# Side-chain replacements in a nanobody designed against lumazine synthase

The target is 6,7-dimethyl-8-ribityllumazine synthase from Lactobacillaceae.

Target sequence: MTEILGLPITRPVKVGIVVADFNDLVTTRLLAGAQQALRQAGIPEENILVVQVPGAMELPRVTRRLSETGVIDGVIALGAVVQGETDHYTYVCQQSAAGLAQASLTGPIPVMFGVLMTANMDQALNRAGGKGGNKGRECAQALLQVLSVEQQLSELR

Starting nanobody, numbered sequentially along the chain: EVQLLESGGGEVQPGGSLRLSCAASGFTGGIDEMSWYRQAPGKQREWVSVIKNDLETYYAESVKGRFTISRDNAKNTLYLQMSSLRAEDTAVYYCTSITRDPFRKGDYEDYWGQGTLVTVKP

This is the structural model for those sequences.
């Protein structure tokens, strides 16, 4: 049996973070968590690019544009969508999630989905907490694991 | 080196009050937000309250009307005045902060204290 696991990255990795400004009480915390996780994993500050967009609806297009530049090895998309008007919440959640999934599946590099979709602000802030409870941190850790796995998959040839 | 140090925890009867403090030191720039989170035994950590540098405040629904967050920017100290305490408020309370890096646009630092235990006796 052959088992492929996420291992520590041994080569320079460049990471893009695309973060929505809307609900900045939450998204600032997601961003801090992601940045801390990357620093703790040894990613140099010069290898981290932060791109800010107005809201979650802008995440897919800007993520795809960033992915296509060829200067980034992976993207962390960060946003927070808190339920308000029922139809707007559902549409934003569906379009941002589908767009980011498409950017990852059809684009040149992996995209981590760090968009919180919650009924209220309490739930969002609970997912933007510190150790073990910050979605931004989790996405950064997941990206590094996925990059390691993808490198190993390429080596199967 | 940045440090957040909580104090003021202890045991209290239901309906009682406690005031938590968090002393912040080692910060080289302004602190954008300071917050309280708590973790009850066997549960995931949950957000309690946040105060921004302009003193705007926000509260979790479970504590509205009972807890008051405040900060003294001159002393870099965060407070949580807790009243009408209930058994479900028993938890370790953590002080946290978000600071903006003055030299890296869009770069933030997230700091956490060690926590202070609040026990509301049955």
């Amino acid at each position: 049996m052959t088992e492929i696991l996420g291992l520590p990255i041994t080569r320079p990795v460049k990471v893009g973070i695309v973060v929505a400004d809307f609900n900045d009480l939450v998204t600032t915390r997601l961003l801090a968590g992601a940045q801390q996780a990357l620093r703790q994993a040894g990613i140099p500050e010069e290898n981290i690019l932060v791109v800010q967009v107005p809201g979650a609806m802008e995440l897919p297009r800007v993520t795809r544009r960033l992915s296509e530049t060829g200067v980034i090895d992976g993207v962390i998309a960060l946003g927070a969508v808190v339920q308000g008007e029922t139809d707007h919440y559902t549409y934003v959640c569906q379009q941002s999630a589908a767009g980011l999934a498409q950017a990852s599946l059809t684009g040149p590099i992996p995209v981590m989905f760090g968009v919180l979709m919650t009924a209220n602000m309490d739930q969002a802030l609970n997912r933007a907490g510190g150790k073990g409870g910050n979605k931004g941190r989790e996405c950064a850790q997941a990206l590094l694991q996925v990059l390691s796995v993808e490198q190993q998959l390429s080596e199967l040839r | 080196e940045v440090q957040l140090l909580e104090s003021g925890g202890g045991e209290v009867q239901p309906g009682g009050s406690l005031r938590l403090s968090c002393a912040a030191s080692g910060f080289t720039g302004g602190i954008d937000e300071m917050s309280w989170y708590r973790q009850a035994p066997g549960k995931q950590r949950e957000w309690v309250s946040v105060i921004k540098n302009d003193l705007e405040t926000y509260y979790a629904e479970s504590v509205k009307g009972r807890f008051t967050i405040s900060r003294d920017n001159a002393k870099n100290t965060l407070y949580l005045q807790m009243s009408s305490l209930r058994a479900e408020d028993t938890a370790v309370y953590y002080c946290t902060s978000i600071t903006r890096d003055p030299f890296r646009k869009g770069d933030y630092e997230d700091y956490w204290g060690q926590g202070t235990l609040v026990t509301v006796k049955p």

Nothing here is measured in a lab: every structure and outcome is a computed prediction.

## I to V at position 98

The starting design is the first incumbent. Its I98, in CDR3, rests against target R29, and this candidate substitutes valine. The predicted call is a large reduction in binding. No reliable complex emerges, so the cause can only be inferred: valine, one carbon smaller, may underfill the space beside the arginine.

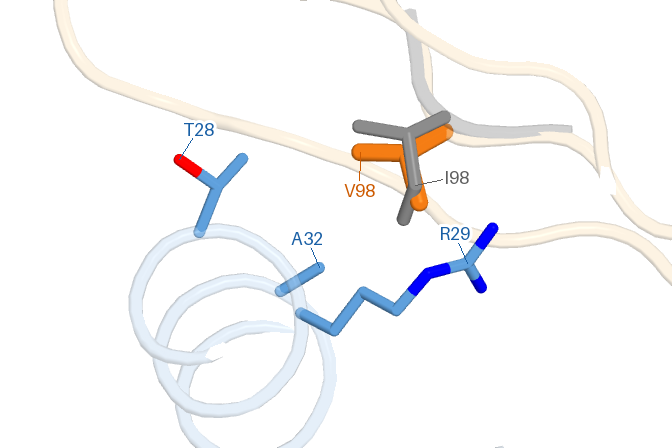
I to V at position 98, with the old side chain gray, the new one orange and target T28, R29 and A32 blue. Here and below, any dashes link polar atoms that lie close in one sampled model; only those that persist from model to model count as bonds in the text.

## R to H at position 104

Histidine replaces CDR3 residue R104, which lies against target E45. Predicted affinity for the target weakens. The candidate cannot be placed with confidence, but a shorter, mostly neutral side chain is plausibly a poorer partner for glutamate than positively charged arginine.

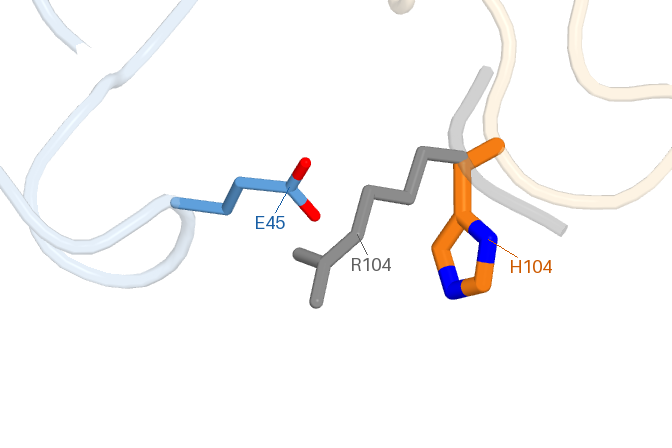
R to H at position 104, beside target E45.

## V to D at position 50

The binder's V50, in CDR2, contacts target L25 and here becomes aspartate. This candidate is predicted to be a far worse binder than the incumbent. Its binding geometry is unresolved. A charge pressed against leucine would probably lose its surrounding water without gaining a polar partner.

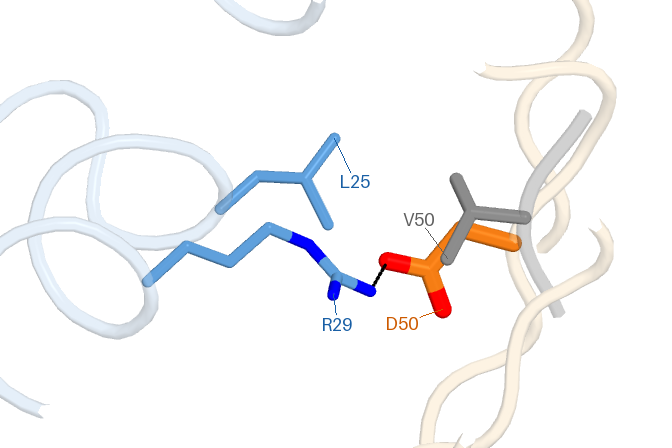
V to D at position 50, near target L25 and R29.

## V to Q at position 50

The same valine beside target L25 now becomes glutamine. The candidate is expected to engage the target less strongly than the incumbent, and it yields no dependable placement. The loss is smaller than with aspartate, which suggests that this nonpolar patch disfavors polar groups and a negative charge especially.

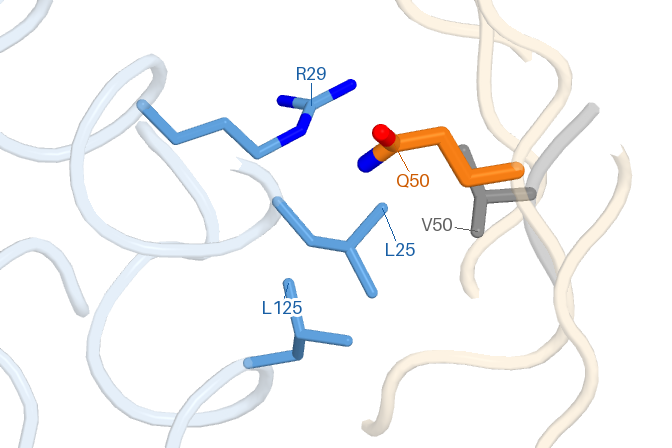
V to Q at position 50, with target L25, R29 and L125.

## D to G at position 110

Glycine replaces CDR3 residue D110, whose backbone forms a hydrogen bond with target Q36. Predicted binding is severely impaired, and the arrangement of the complex is uncertain. Glycine could make the same backbone bond, so that contact does not explain the result. Added loop flexibility or the lost negative charge may be responsible.

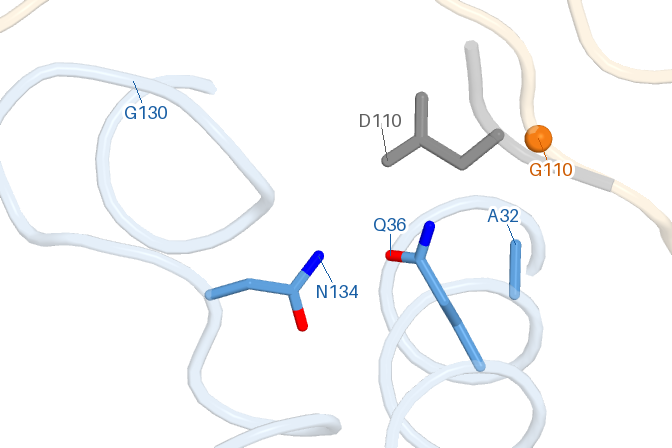
D to G at position 110, with target A32, Q36, G130 and N134.

## D to E at position 110

Glutamate lengthens the binder's D110, the backbone partner of target Q36, by one carbon. The predicted call is essentially no change in binding, and the incumbent stays. E110 forms a salt bridge with target R29 in place of the bond to Q36, and the two interactions may roughly offset each other.

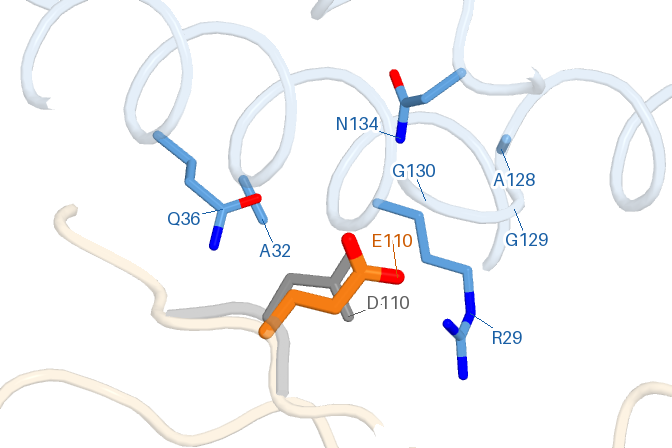
D to E at position 110, among target residues including R29, A32 and Q36.

## D to F at position 110

Next, the binder's D110, with its backbone bond to target Q36, becomes phenylalanine. The replacement lowers computed affinity. No trustworthy contacts are available, but a bulky, uncharged ring probably suits the surroundings of target R29 and Q36 less well than either acidic residue.

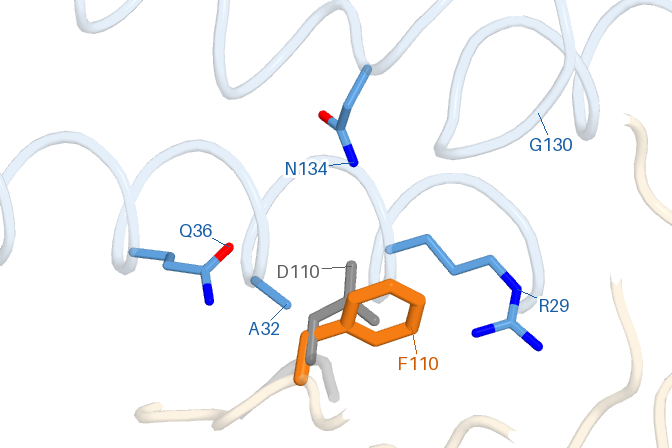
D to F at position 110, near target residues including R29, A32 and Q36.

## I to M at position 98

Methionine takes the place of the binder's I98 against target R29. The candidate is modelled as a much worse binder than the incumbent, with no well-defined complex. Both residues are hydrophobic and similar in size, so the branched, less flexible shape of isoleucine appears to matter.

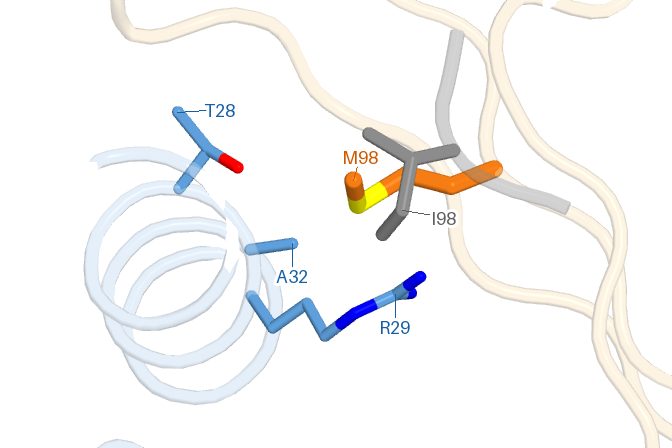
I to M at position 98, with target T28, R29 and A32.

## I to P at position 98

The same isoleucine, in contact with target R29, becomes proline. This candidate is predicted to engage the target far less strongly than the incumbent. Its placement is unreliable. Proline has less reach, restricts the backbone and lacks an amide hydrogen, so it may both lose the contact and distort the base of CDR3.

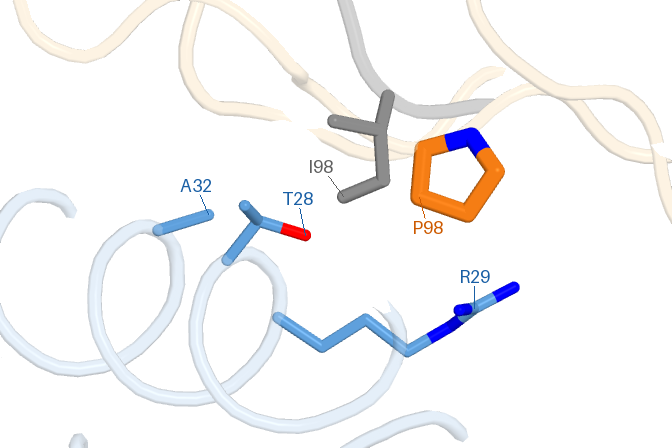
I to P at position 98, with target T28, R29 and A32.

## G to L at position 106

Leucine replaces CDR3 residue G106, whose only contact is a backbone hydrogen bond to target Q35. Predicted binding is greatly improved, and the candidate becomes the incumbent. L106 keeps the hydrogen bond and lays its side chain against V50 and Q52 on a target strand. The gain likely comes from covering surface that glycine cannot reach.

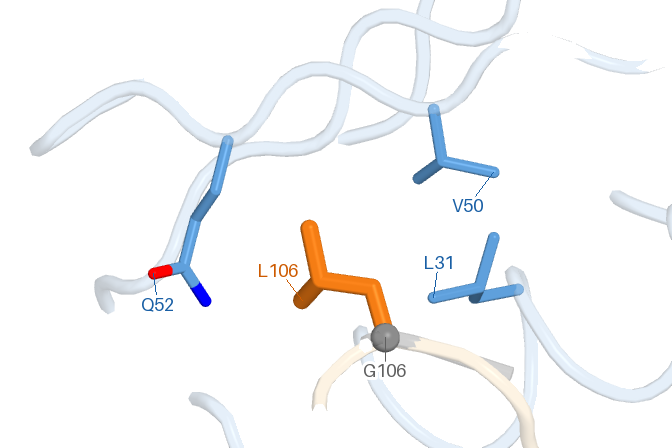
G to L at position 106, with target L31, V50 and Q52.

## L to F at position 106

The binder's new L106, which touches target V50 and Q52 and bonds to Q35, becomes phenylalanine. The predicted call is reduced binding. F106 retains all of these contacts and also reaches target L31, so the contacts alone do not explain the loss. The larger, rigid ring may fit less comfortably than leucine.

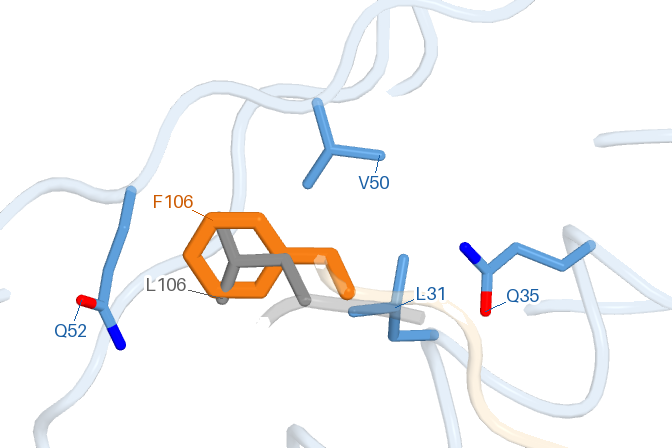
L to F at position 106, with target L31, Q35, V50 and Q52.

## Y to Q at position 108

Glutamine replaces CDR3 residue Y108, which lies across target T28, L31 and A32 and bonds through its backbone to Q35. Predicted affinity falls sharply, and no convincing complex results. A slender, polar side chain probably cannot cover this face of the target helix as an aromatic ring does.

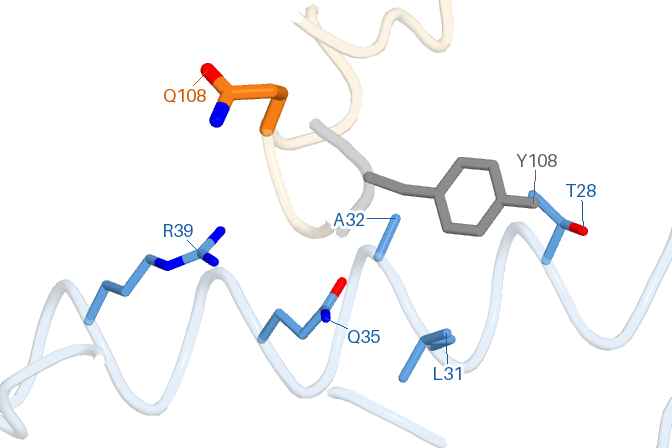
Y to Q at position 108, overlaid on the incumbent's pose, with target T28, L31, A32, Q35 and R39.

## L to T at position 106

Threonine replaces the binder's L106, which sits against target V50 and Q52. The candidate is expected to be a far worse binder than the incumbent. T106 keeps the backbone bond to target Q35 and still touches target V50, but no longer reaches Q52. It seems too short and too polar to cover the patch well.

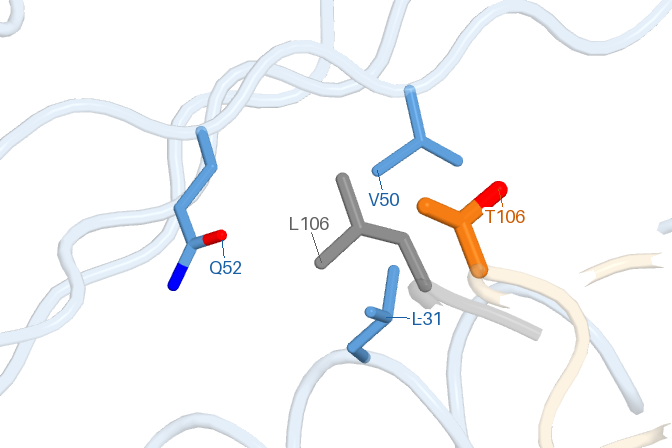
L to T at position 106, with target L31, V50 and Q52.

## E to T at position 109

CDR3 residue E109 becomes threonine. The glutamate forms a salt bridge with target R39 in the starting design, but only grazes it in the incumbent. The candidate is predicted to engage the target more strongly and becomes the incumbent, carrying both L106 and T109.

T109 makes only marginal contact with target A32 and R39, which does not account for the gain. A β-branched residue might steady the loop, or removing a charge might ease repulsion from the binder's own D107 and D110.

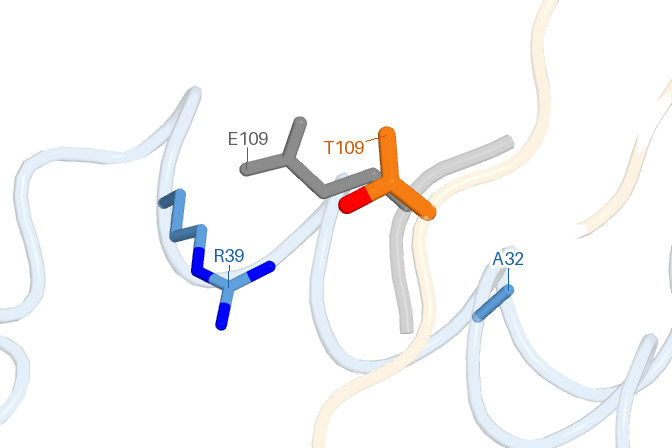
E to T at position 109, beside target A32 and R39.

## L to N at position 106

Asparagine replaces the binder's L106 against target V50 and Q52. Modelled binding is heavily impaired. N106 keeps both contacts and the backbone bond to target Q35, and even adds a hydrogen bond to Q52, while binder D110 loses a contact it has by now with target A32. Asparagine resembles leucine in outline, so the likely problem is polarity: one hydrogen bond may not repay the cost of burying an amide.

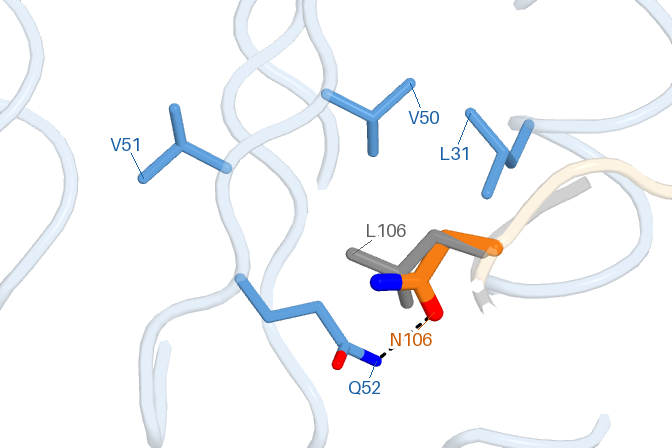
L to N at position 106, with target L31, V50, V51 and Q52.

## I to W at position 98

The binder's I98, resting on target R29, becomes tryptophan. The predicted call is a steep drop in binding. W98 touches target T28, R29 and A32 and forms a hydrogen bond with T28.

Elsewhere, binder E33 and Y58 gain contacts with target L25 and M121, respectively, and binder E46 gains a salt bridge with target K131. However, binder S35 loses its hydrogen bond to target R29, and binder Y37 loses both its bond to the target's L125 backbone and its contact with G129. The large ring appears to shift the interface at the expense of more valuable interactions.

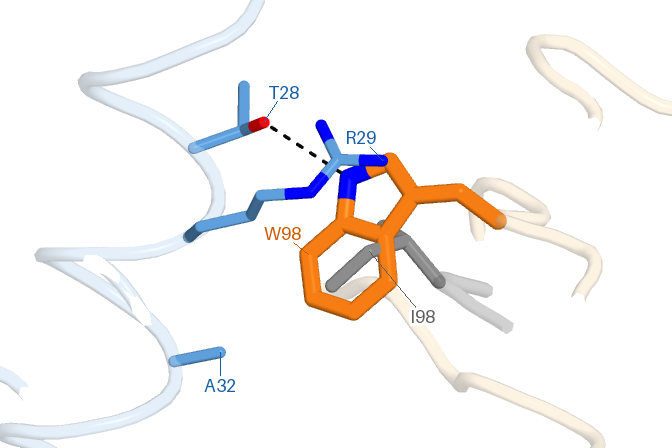
I to W at position 98, with target T28, R29 and A32.

## Y to F at position 108

This replacement removes the hydroxyl from the binder's Y108, which covers target T28, L31 and A32. Predicted affinity stays about as it is, and the incumbent keeps its tyrosine. F108 makes the same contacts, including the backbone bond to target Q35. Together with the glutamine candidate, this suggests that the ring matters and the hydroxyl adds little.

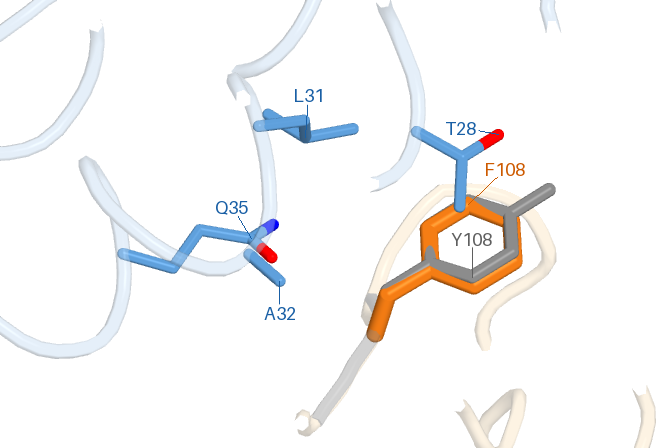
Y to F at position 108, with target T28, L31, A32 and Q35.

## Y to N at position 58

Asparagine replaces CDR2 residue Y58, which leans on target L25. The candidate is computed to be a much worse binder than the incumbent, and its position on the target is uncertain. A small amide probably cannot shield the leucine as the broad tyrosine ring does.

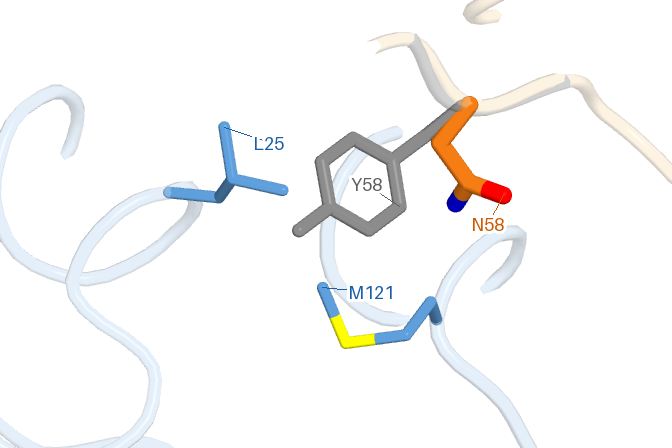
Y to N at position 58, overlaid on the incumbent's pose, with target L25 and M121.

## The final design: G to L at position 106 and E to T at position 109

The best design overall carries these two CDR3 replacements. It is predicted to bind far better than the starting nanobody, and its interface is modelled with confidence.

Final sequence: EVQLLESGGGEVQPGGSLRLSCAASGFTGGIDEMSWYRQAPGKQREWVSVIKNDLETYYAESVKGRFTISRDNAKNTLYLQMSSLRAEDTAVYYCTSITRDPFRKLDYTDYWGQGTLVTVKP

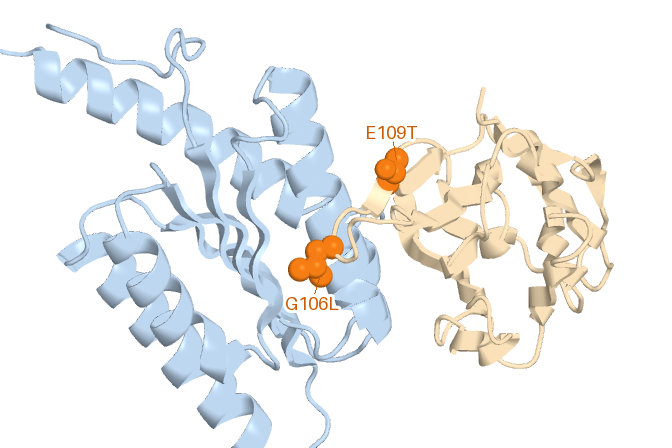
The whole final complex, with the target pale blue, the binder pale orange and the side chains that differ from the start as orange spheres.

## What the predictions favor against this target

The predictions favor closely fitted nonpolar side chains at three CDR3 positions. Position 98 does best with isoleucine against target R29, since smaller, unbranched, cyclic and larger alternatives all fare much worse. Position 106 prefers leucine over target V50 and Q52, ahead of phenylalanine and well ahead of glycine or the polar residues tried. Position 108 calls for an aromatic ring, tyrosine or phenylalanine, across target T28, L31 and A32. In CDR2, binder V50 and Y58 cover target L25, and every polar replacement tried there lowers predicted binding.

Charge preferences depend on the position. Arginine is favored over histidine at binder position 104, where it forms a salt bridge with target E45 in the final design. Position 110 accepts either acidic residue, while position 109 does better with threonine than glutamate. The final model also has salt bridges from binder K52 and D107 to target D24 and R39, respectively, and framework contacts through binder Y37, W47, E61 and W112, although no replacement tests these.

The predictions argue against polar groups on the nonpolar patches, glycine or phenylalanine at position 110, and oversized rings at positions 98 and 106. Additional contacts alone are a poor guide: binder F106, N106 and W98 each add some, yet each is predicted to bind more weakly than the aliphatic residue it replaces.